Student: What is the target, and where does the binder sit on it?

Tutor: It is an Hcp1 family type VI secretion system effector from Burkholderiaceae. The site is a face of beta strands with adjoining loops, and a helical minibinder of 72 residues lies across it.

Student: Here is the target sequence: MSDTNIFMKIAGVKGEAAAAGHVGEIDVLSWQWEMHQDARGESRHKRATIENMNFVQRVNLASSSLLQMLLQNTVASEGVLTVLAPNAQSSTTPLGKIIPPKPTLQIFMKKVMVHRIVPYGTAYGHFENVVISFEEFKREYTPQSIEGVACGVATVLYRMCDD

And here is the starting binder: SSERKKRLEAVASEIFQEFIKDNPNPNFTDAKRFLFQEMKKRGFSREDKSIAAPMIVVLVLKYREERRRRQQ

Structure prediction before any mutation:
């Protein structure tokens, strides 16, 4: 059982996640993403640099698809990184329907490409760091009130390409 | 290269030992964040960090298994 509440969905890629609302997505052990603004003085008008995102997974069903994307320079139409709160739990309606827990952070990506896969195999397991790029993202942060009710969504949308 | 990976394994191990002093129940996310922060401070490249990222996951797993064995 993973100790993470993090899932990656990439169009056309099947993983092994079993969590409600994320069945068949990729279980993510860790992720990292960086953006920075280096403009000072005369370069004040420079656009921020959005680095590629990376995530670590165990080798799973998605591994072959991700490698094939890298080898063939495939563009997946969409990707979604989903982060759940550490204590997130699904709930059940009075009629027995299971409601997945609400995410605290989602990053929606368009035109996802795989740039690097760094495998690392040991007696403790076989893991991969996967580096992806995308042409556009929408970052949604969902604050949780003390009553556990979502209090709106803070959204950032950004397209990375210049003409 | 094999030499580069061995060097990065040593660096990751050193950083992980520093991390667990204040984090006796490490998770993967916090460990990776600490690793990347420390490697950035020490001037490691983006490629070095990418290679080291799965190493910290293994270190967490190994640490958890060692703690479990001591509790038996």
């Amino acid at each position: 059982m993973s100790d993470t509440n993090i899932f990656m969905k990439i169009a056309g890629v099947k993983g092994e996640a079993a969590a409600a609302g994320h069945v068949g997505e990729i279980d993510v052990l860790s992720w990292q993403w960086e953006m920075h603004q280096d403009a000072r003085g005369e370069s004040r008008h420079k656009r921020a640099t959005i680095e590629n995102m990376n995530f670590v997974q165990r080798v799973n069903l998605a591994s072959s698809s991700l490698l094939q994307m890298l080898l063939q320079n495939t563009v997946a139409s969409e990707g979604v990184l989903t982060v759940l709160a550490p204590n997130a739990q699904s709930s059940t309606t009075p009629l027995g329907k299971i409601i997945p827990p609400k995410p605290t952070l989602q990053i929606f990506m368009k035109k996802v490409m795989v740039h690097r896969i760094v495998p690392y195999g040991t007696a403790y397991g076989h893991f991969e760091n996967v580096v992806i790029s995308f042409e556009e993202f929408k970052r949604e942060y969902t604050p949780q009130s003390i009553e556990g009710v979502a209090c709106g969504v803070a959204t950032v949308l950004y397209r990375m390409c210049d003409d | 290269s094999s030499e580069r990976k061995k060097r990065l394994e040593a660096v990751a191990s050193e950083i992980f030992q520093e991390f667990i002093k204040d984090n006796p129940n490490p998770n993967f996310t916090d460990a990776k964040r600490f690793l990347f922060q420390e490697m950035k401070k020490r001037g490691f490249s983006r490629e070095d960090k990418s290679i080291a990222a799965p190493m910290i996951v293994v270190l967490v797993l190994k640490y958890r298994e060692e703690r479990r064995r001591r509790q038996q």

Tutor: Keep in mind that every structure and binding outcome here is a computer prediction, not a measurement.

Student: Does the binder bind better with Phe28→Val, Phe36→Ile and Glu47→Tyr together?

Tutor: No, it is predicted to bind far worse. Originally, binder Phe28 rests against target Asp3 and Leu29, Phe36 against target Gln32, and Glu47 forms a salt bridge with target Arg116. Both rings and the charge go at once, and the mutant cannot be placed reliably on the target, so no single change takes the blame.

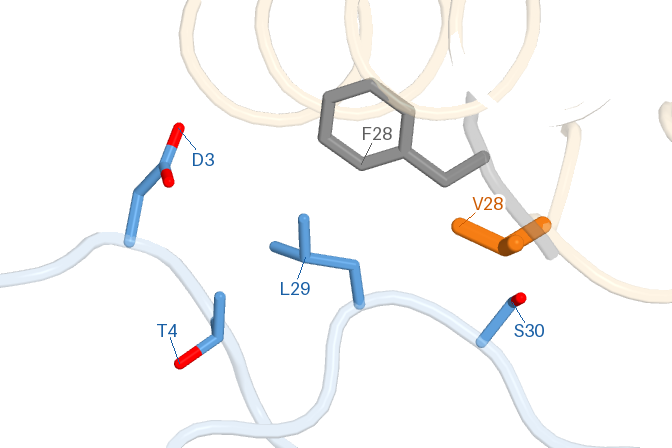
Phe28→Val near target Asp3, Leu29 and Ser30, with the old side chain gray, the new one orange and target residues blue. Only one of the repeated predictions is pictured each time, with dashes for its possible hydrogen bonds; only those that persist from model to model count as bonds in the text.

Student: Could Phe36→Trp weaken the interaction?

Tutor: Unlikely; it is predicted to strengthen it. Tryptophan keeps the contact with target Gln32, reaches target Asn54 and hydrogen-bonds to target Glu34. A larger ring carrying an NH donor probably suits this polar patch. This mutant becomes the best design so far.

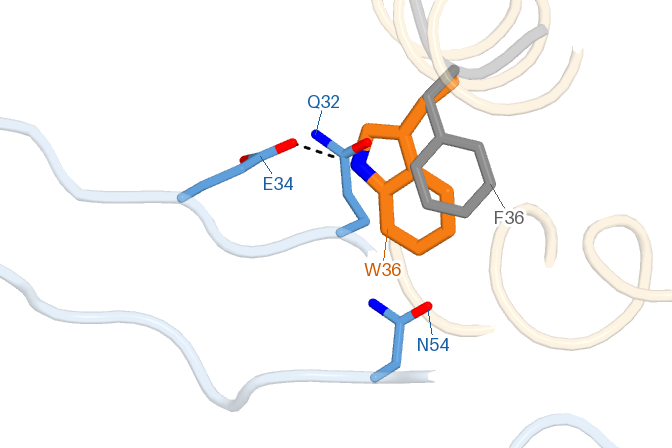
Phe36→Trp with target Gln32, Glu34 and Asn54.

Student: Is binding stronger or weaker with Ile51→Leu?

Tutor: Weaker, in the prediction, so Ile51 stays. Both side chains touch target Val118. Elsewhere, binder Asn27 gains contact with target Asp3, while binder Pro54 loses target Asn129. Moving the side chain's branch point may alter how the third helix sits.

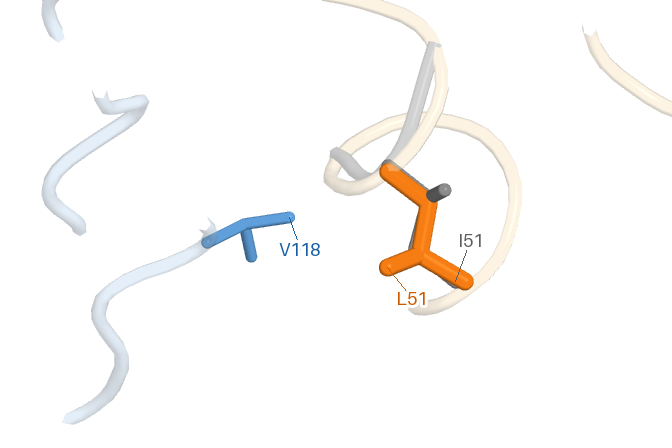
Ile51→Leu beside target Val118.

Student: If we swap in Arg46→Met, does the binder hold on any differently?

Tutor: Not really; predicted binding is about the same, and the change is not kept. Arginine's salt bridge with target Glu51 disappears, and methionine finds no lasting partner. That bridge seems to add little, as is common for charge pairs exposed to water.

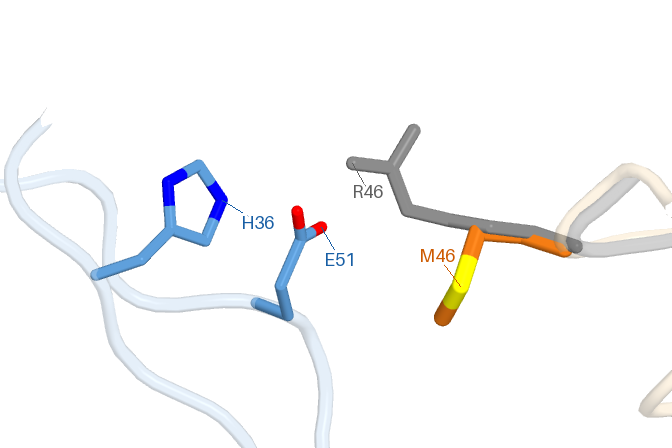
Arg46→Met with target His36 and Glu51.

Student: Does Pro54→Val improve binding?

Tutor: No, the computed binding is worse. Valine keeps proline's contacts with target Tyr120 and Asn129 and adds target Phe127. However, binder Trp36 loses its hydrogen bond to target Glu34, and binder Glu9 and Ala53 lose packing, though binder Lys32 gains contacts. Proline may give the helix a shape that fits this sheet.

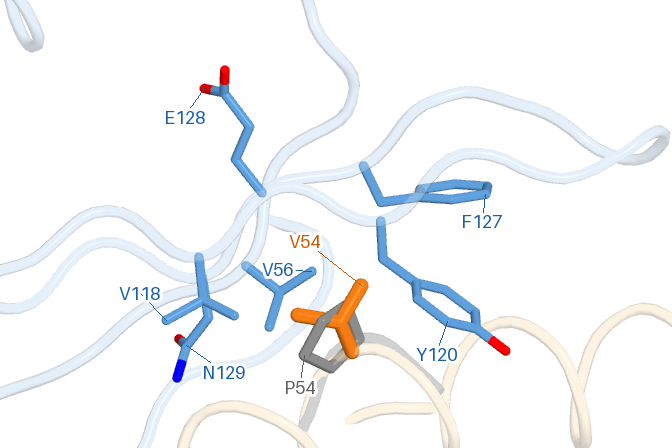
Pro54→Val among target Tyr120, Phe127 and Asn129.

Student: Could Lys62→Glu weaken the interaction?

Tutor: Yes, it is expected to. Either residue lies against target Tyr124, and the contact that disappears is elsewhere, between binder Lys32 and target Trp31. The shorter chain or reversed charge may matter, but the contacts don't settle it.

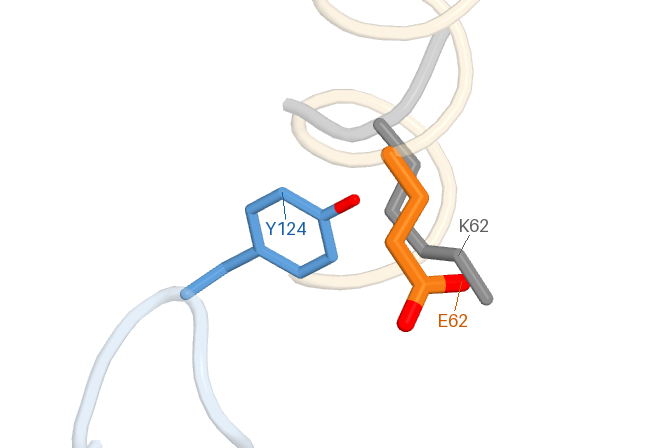
Lys62→Glu beside target Tyr124.

Student: Which word fits binding with Glu9→Lys, stronger or weaker?

Tutor: Weaker, and by a large predicted margin. Binder Glu9, on the first helix, touches target Tyr120 and hydrogen-bonds to it. Lysine's side chain cannot accept a hydrogen bond, which might contribute, but the mutant has no dependable modelled arrangement to inspect.

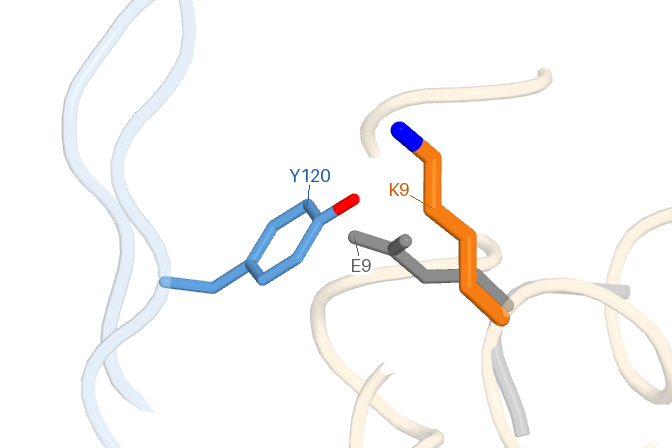
Glu9→Lys beside target Tyr120.

Student: Does Thr29→Gln alter the binder's hold?

Tutor: Yes, it is predicted to hold on far better. Threonine only grazes target Ile6, Leu29 and Ser30. The longer glutamine settles against target Ser30 and hydrogen-bonds to the backbone of target Trp31, while binder Val57 picks up target Leu29. A strand's backbone is a fairly rigid partner, so reaching it plausibly anchors the second helix. Gln29 joins Trp36 in the best design so far.

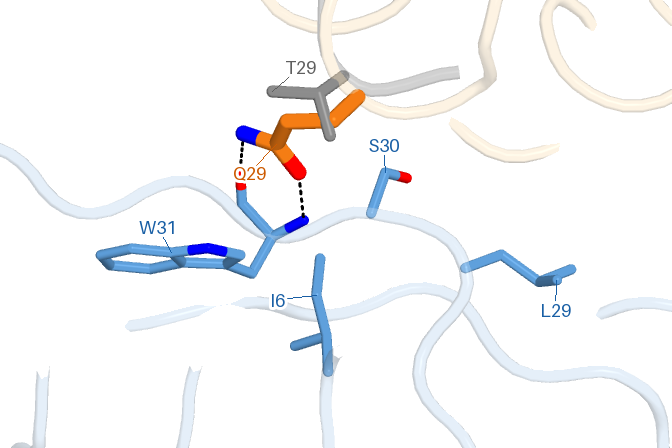
Thr29→Gln with target Ile6, Leu29, Ser30 and Trp31.

Student: Does it bind better with Gln29→Thr, Lys32→Asn and Trp36→Tyr?

Tutor: No, predicted binding is worse. Threonine gives up the bond to the target's Trp31 backbone. Binder Asn32 hydrogen-bonds to target Ser30 and Gln32 instead of Asn54, and binder Tyr36 keeps target Gln32 and Glu34 but no longer reaches Asn54. Losing Gln29 is a likely cause, though this mutant doesn't isolate it.

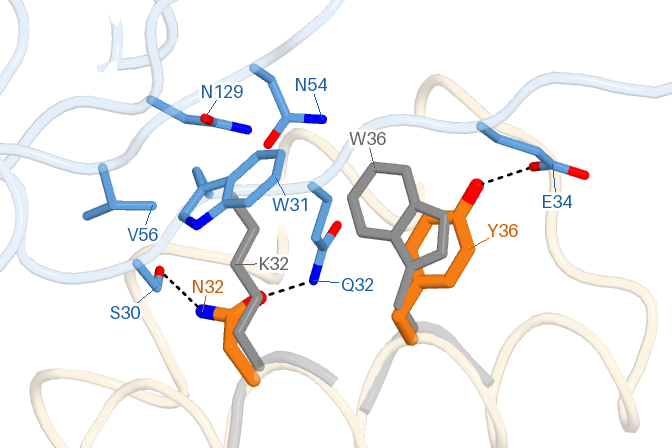
Lys32→Asn and Trp36→Tyr with target Ser30, Gln32, Glu34 and Asn54.

Student: Could Val58→Leu weaken the interaction?

Tutor: Yes, the prediction is far weaker binding. Valine nestles among target Tyr120, Thr122, Tyr124 and Phe127. Leucine loses Phe127 despite being larger, and binder Glu65 loses its hydrogen bond to target Tyr124. The space probably fits valine closely, so a longer side chain may nudge the helix away.

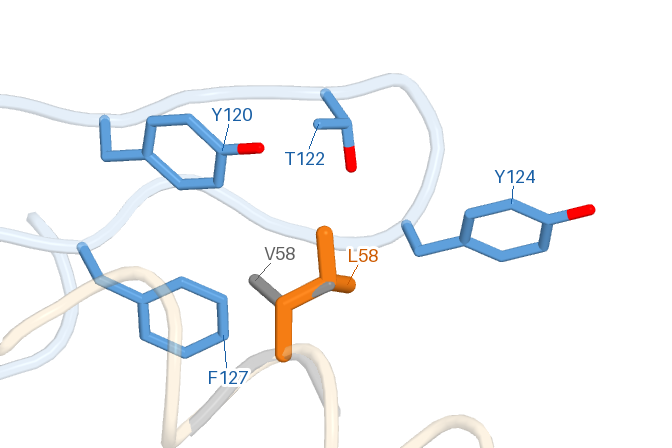
Val58→Leu among target Tyr120, Thr122, Tyr124 and Phe127.

Student: Stronger or weaker with Lys32→Asn, Trp36→Thr and Ile51→Phe?

Tutor: Neither; modelled binding is about equal, and none is kept. Binder Asn32 and Thr36 both hydrogen-bond to target Gln32, giving up their predecessors' contacts with target Asn54. Binder Phe51 still meets target Val118, and binder Lys5 gains target Tyr120 while Ser50 gains a hydrogen bond to target Asn129. Gains may be offsetting losses.

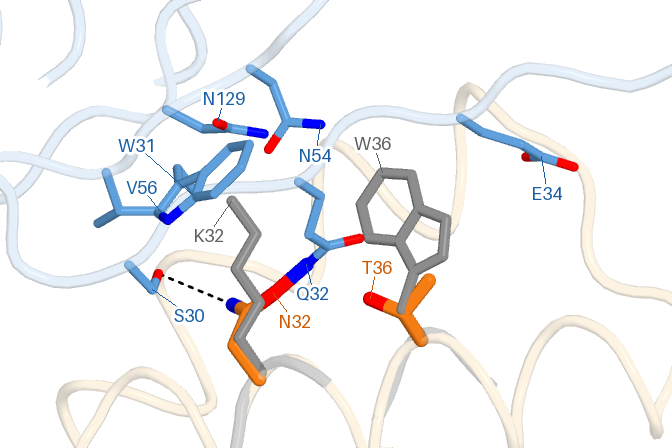
Lys32→Asn and Trp36→Thr with target Ser30, Gln32 and Asn54.

Student: With Lys32→His, Arg46→Gln and Glu47→Asp, does the binder hold on any differently?

Tutor: Yes, it is predicted to hold on better. Histidine keeps lysine's contacts with target Ser30, Trp31 and Asn54, adding a hydrogen bond to Ser30 and packing against target Gln32. Binder Gln46 replaces the salt bridge to target Glu51 with a hydrogen bond. Binder Asp47 forms a salt bridge with target Arg116, which Glu47 only touches in the preceding design.

A compact polar ring seems well suited to those strands, but the credit belongs to the set. It comes out ahead even though binder Ala53, Val57 and Glu65 lose contacts and binder Arg4 nears the similarly charged target Arg116. All three changes enter the best design so far.

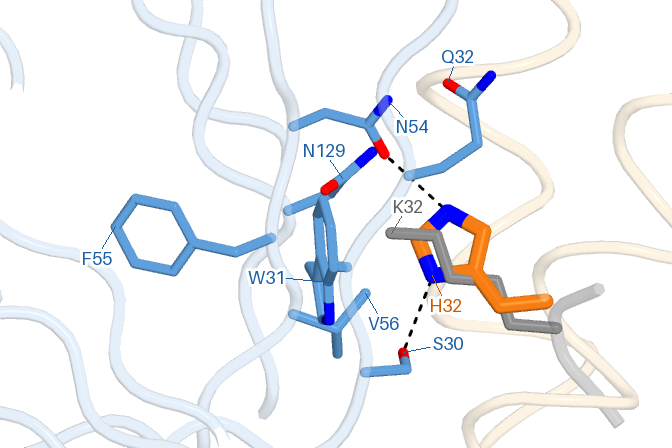
Lys32→His with target Ser30, Trp31, Gln32 and Asn54.

Student: Is binding better with Phe28→Tyr?

Tutor: No, it is computed to be about the same, so Phe28 stays. Tyrosine keeps target Leu29 and adds target Asp3. Binder Val57 also gains target Leu29, but it and binder Leu61 lose target Phe127, perhaps cancelling any benefit.

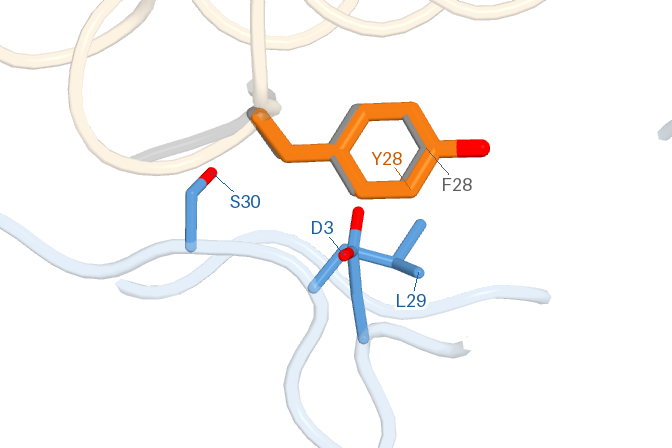
Phe28→Tyr with target Asp3, Leu29 and Ser30.

Student: Could Glu9→Arg, Phe28→Leu and Asp47→Val weaken the interaction?

Tutor: Unlikely; it is expected to stay similar, and they are not carried forward. Binder Arg9 only brushes target Tyr120, and Val47 touches target Arg116 without the salt bridge. Binder Leu28 keeps target Leu29 and adds packing and a backbone hydrogen bond to target Asp3, which may compensate. Since arginine is tolerated here, neither positive charge nor the lost hydrogen bond fully explains the Glu9→Lys result.

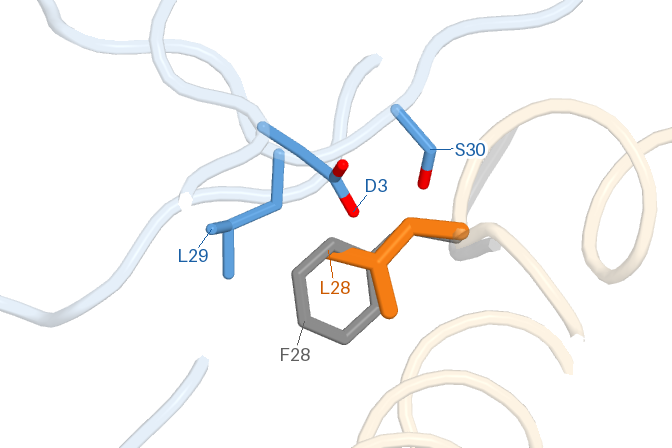
Phe28→Leu with target Asp3, Leu29 and Ser30.

Student: And Phe28→Leu alone, stronger or weaker?

Tutor: Neither; the prediction is about equal, and Phe28 remains. Leucine covers target Leu29 as phenylalanine does and also touches target Asp3. An aromatic ring appears unnecessary here.

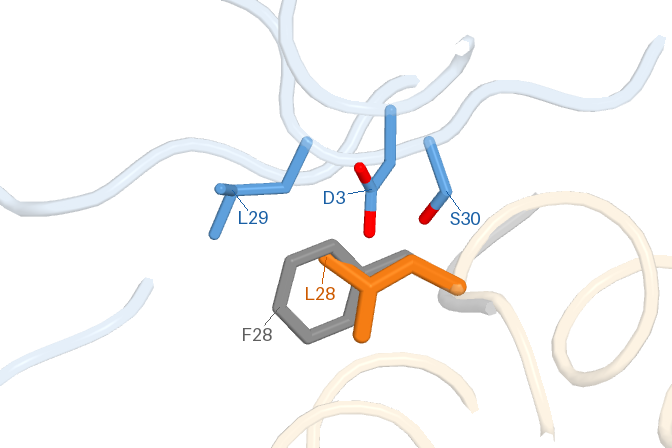
Phe28→Leu beside target Asp3, Leu29 and Ser30.

Student: If we swap in Gln46→Asp, Leu61→Glu and Lys62→Gln, does the hold change?

Tutor: Yes, it is predicted to loosen. Binder Asp46 puts a negative charge beside target Glu51, where glutamine makes a hydrogen bond. Binder Glu61 loses leucine's packing against target Phe127 and scarcely reaches target Met1, while binder Gln62 lets go of target Tyr124. Repulsion and lost packing could both contribute.

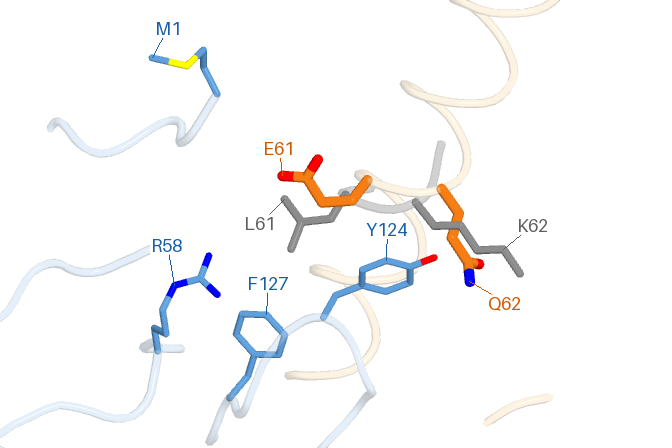
Leu61→Glu and Lys62→Gln with target Met1, Arg58, Tyr124 and Phe127.

Student: Which design is best overall?

Tutor: The one carrying Thr29→Gln, Lys32→His, Phe36→Trp, Arg46→Gln and Glu47→Asp. It is predicted to bind far better than the start, with a confidently modelled interface.

Its sequence is: SSERKKRLEAVASEIFQEFIKDNPNPNFQDAHRFLWQEMKKRGFSQDDKSIAAPMIVVLVLKYREERRRRQQ

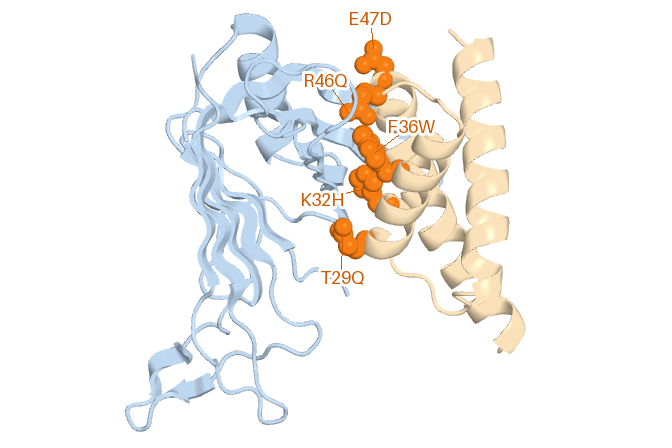
The whole final complex, with the target pale blue, the binder pale orange and side chains that differ from the start as orange spheres.

Student: So what does this target want from a binder?

Tutor: On the binder's second helix, the predictions favor side chains that both pack and hydrogen-bond. Gln29 reaches the target's Trp31 backbone, and Trp36 covers target Gln32 and Asn54; each helps as a single change. Binder His32, bridging target Ser30 and Asn54, is favored in company with Gln46 and Asp47, which face target Glu51 and Arg116.

On the third helix, they favor a close nonpolar fit: Ile51 on target Val118, compact Pro54 and Val58 around target Tyr120, and Val57 and Leu61 on target Phe127. They also favor keeping binder Glu9 by target Tyr120 and binder Lys62 by target Tyr124. Binder position 28 accepts phenylalanine, tyrosine or leucine, and position 46 needs no salt bridge.

The predictions argue most strongly against leucine at binder position 58, lysine at 9, and the combination of Val28, Ile36 and Tyr47. They also disfavor leucine at 51, valine at 54, glutamate at 62 and, less certainly, acidic residues facing target Glu51 or Phe127.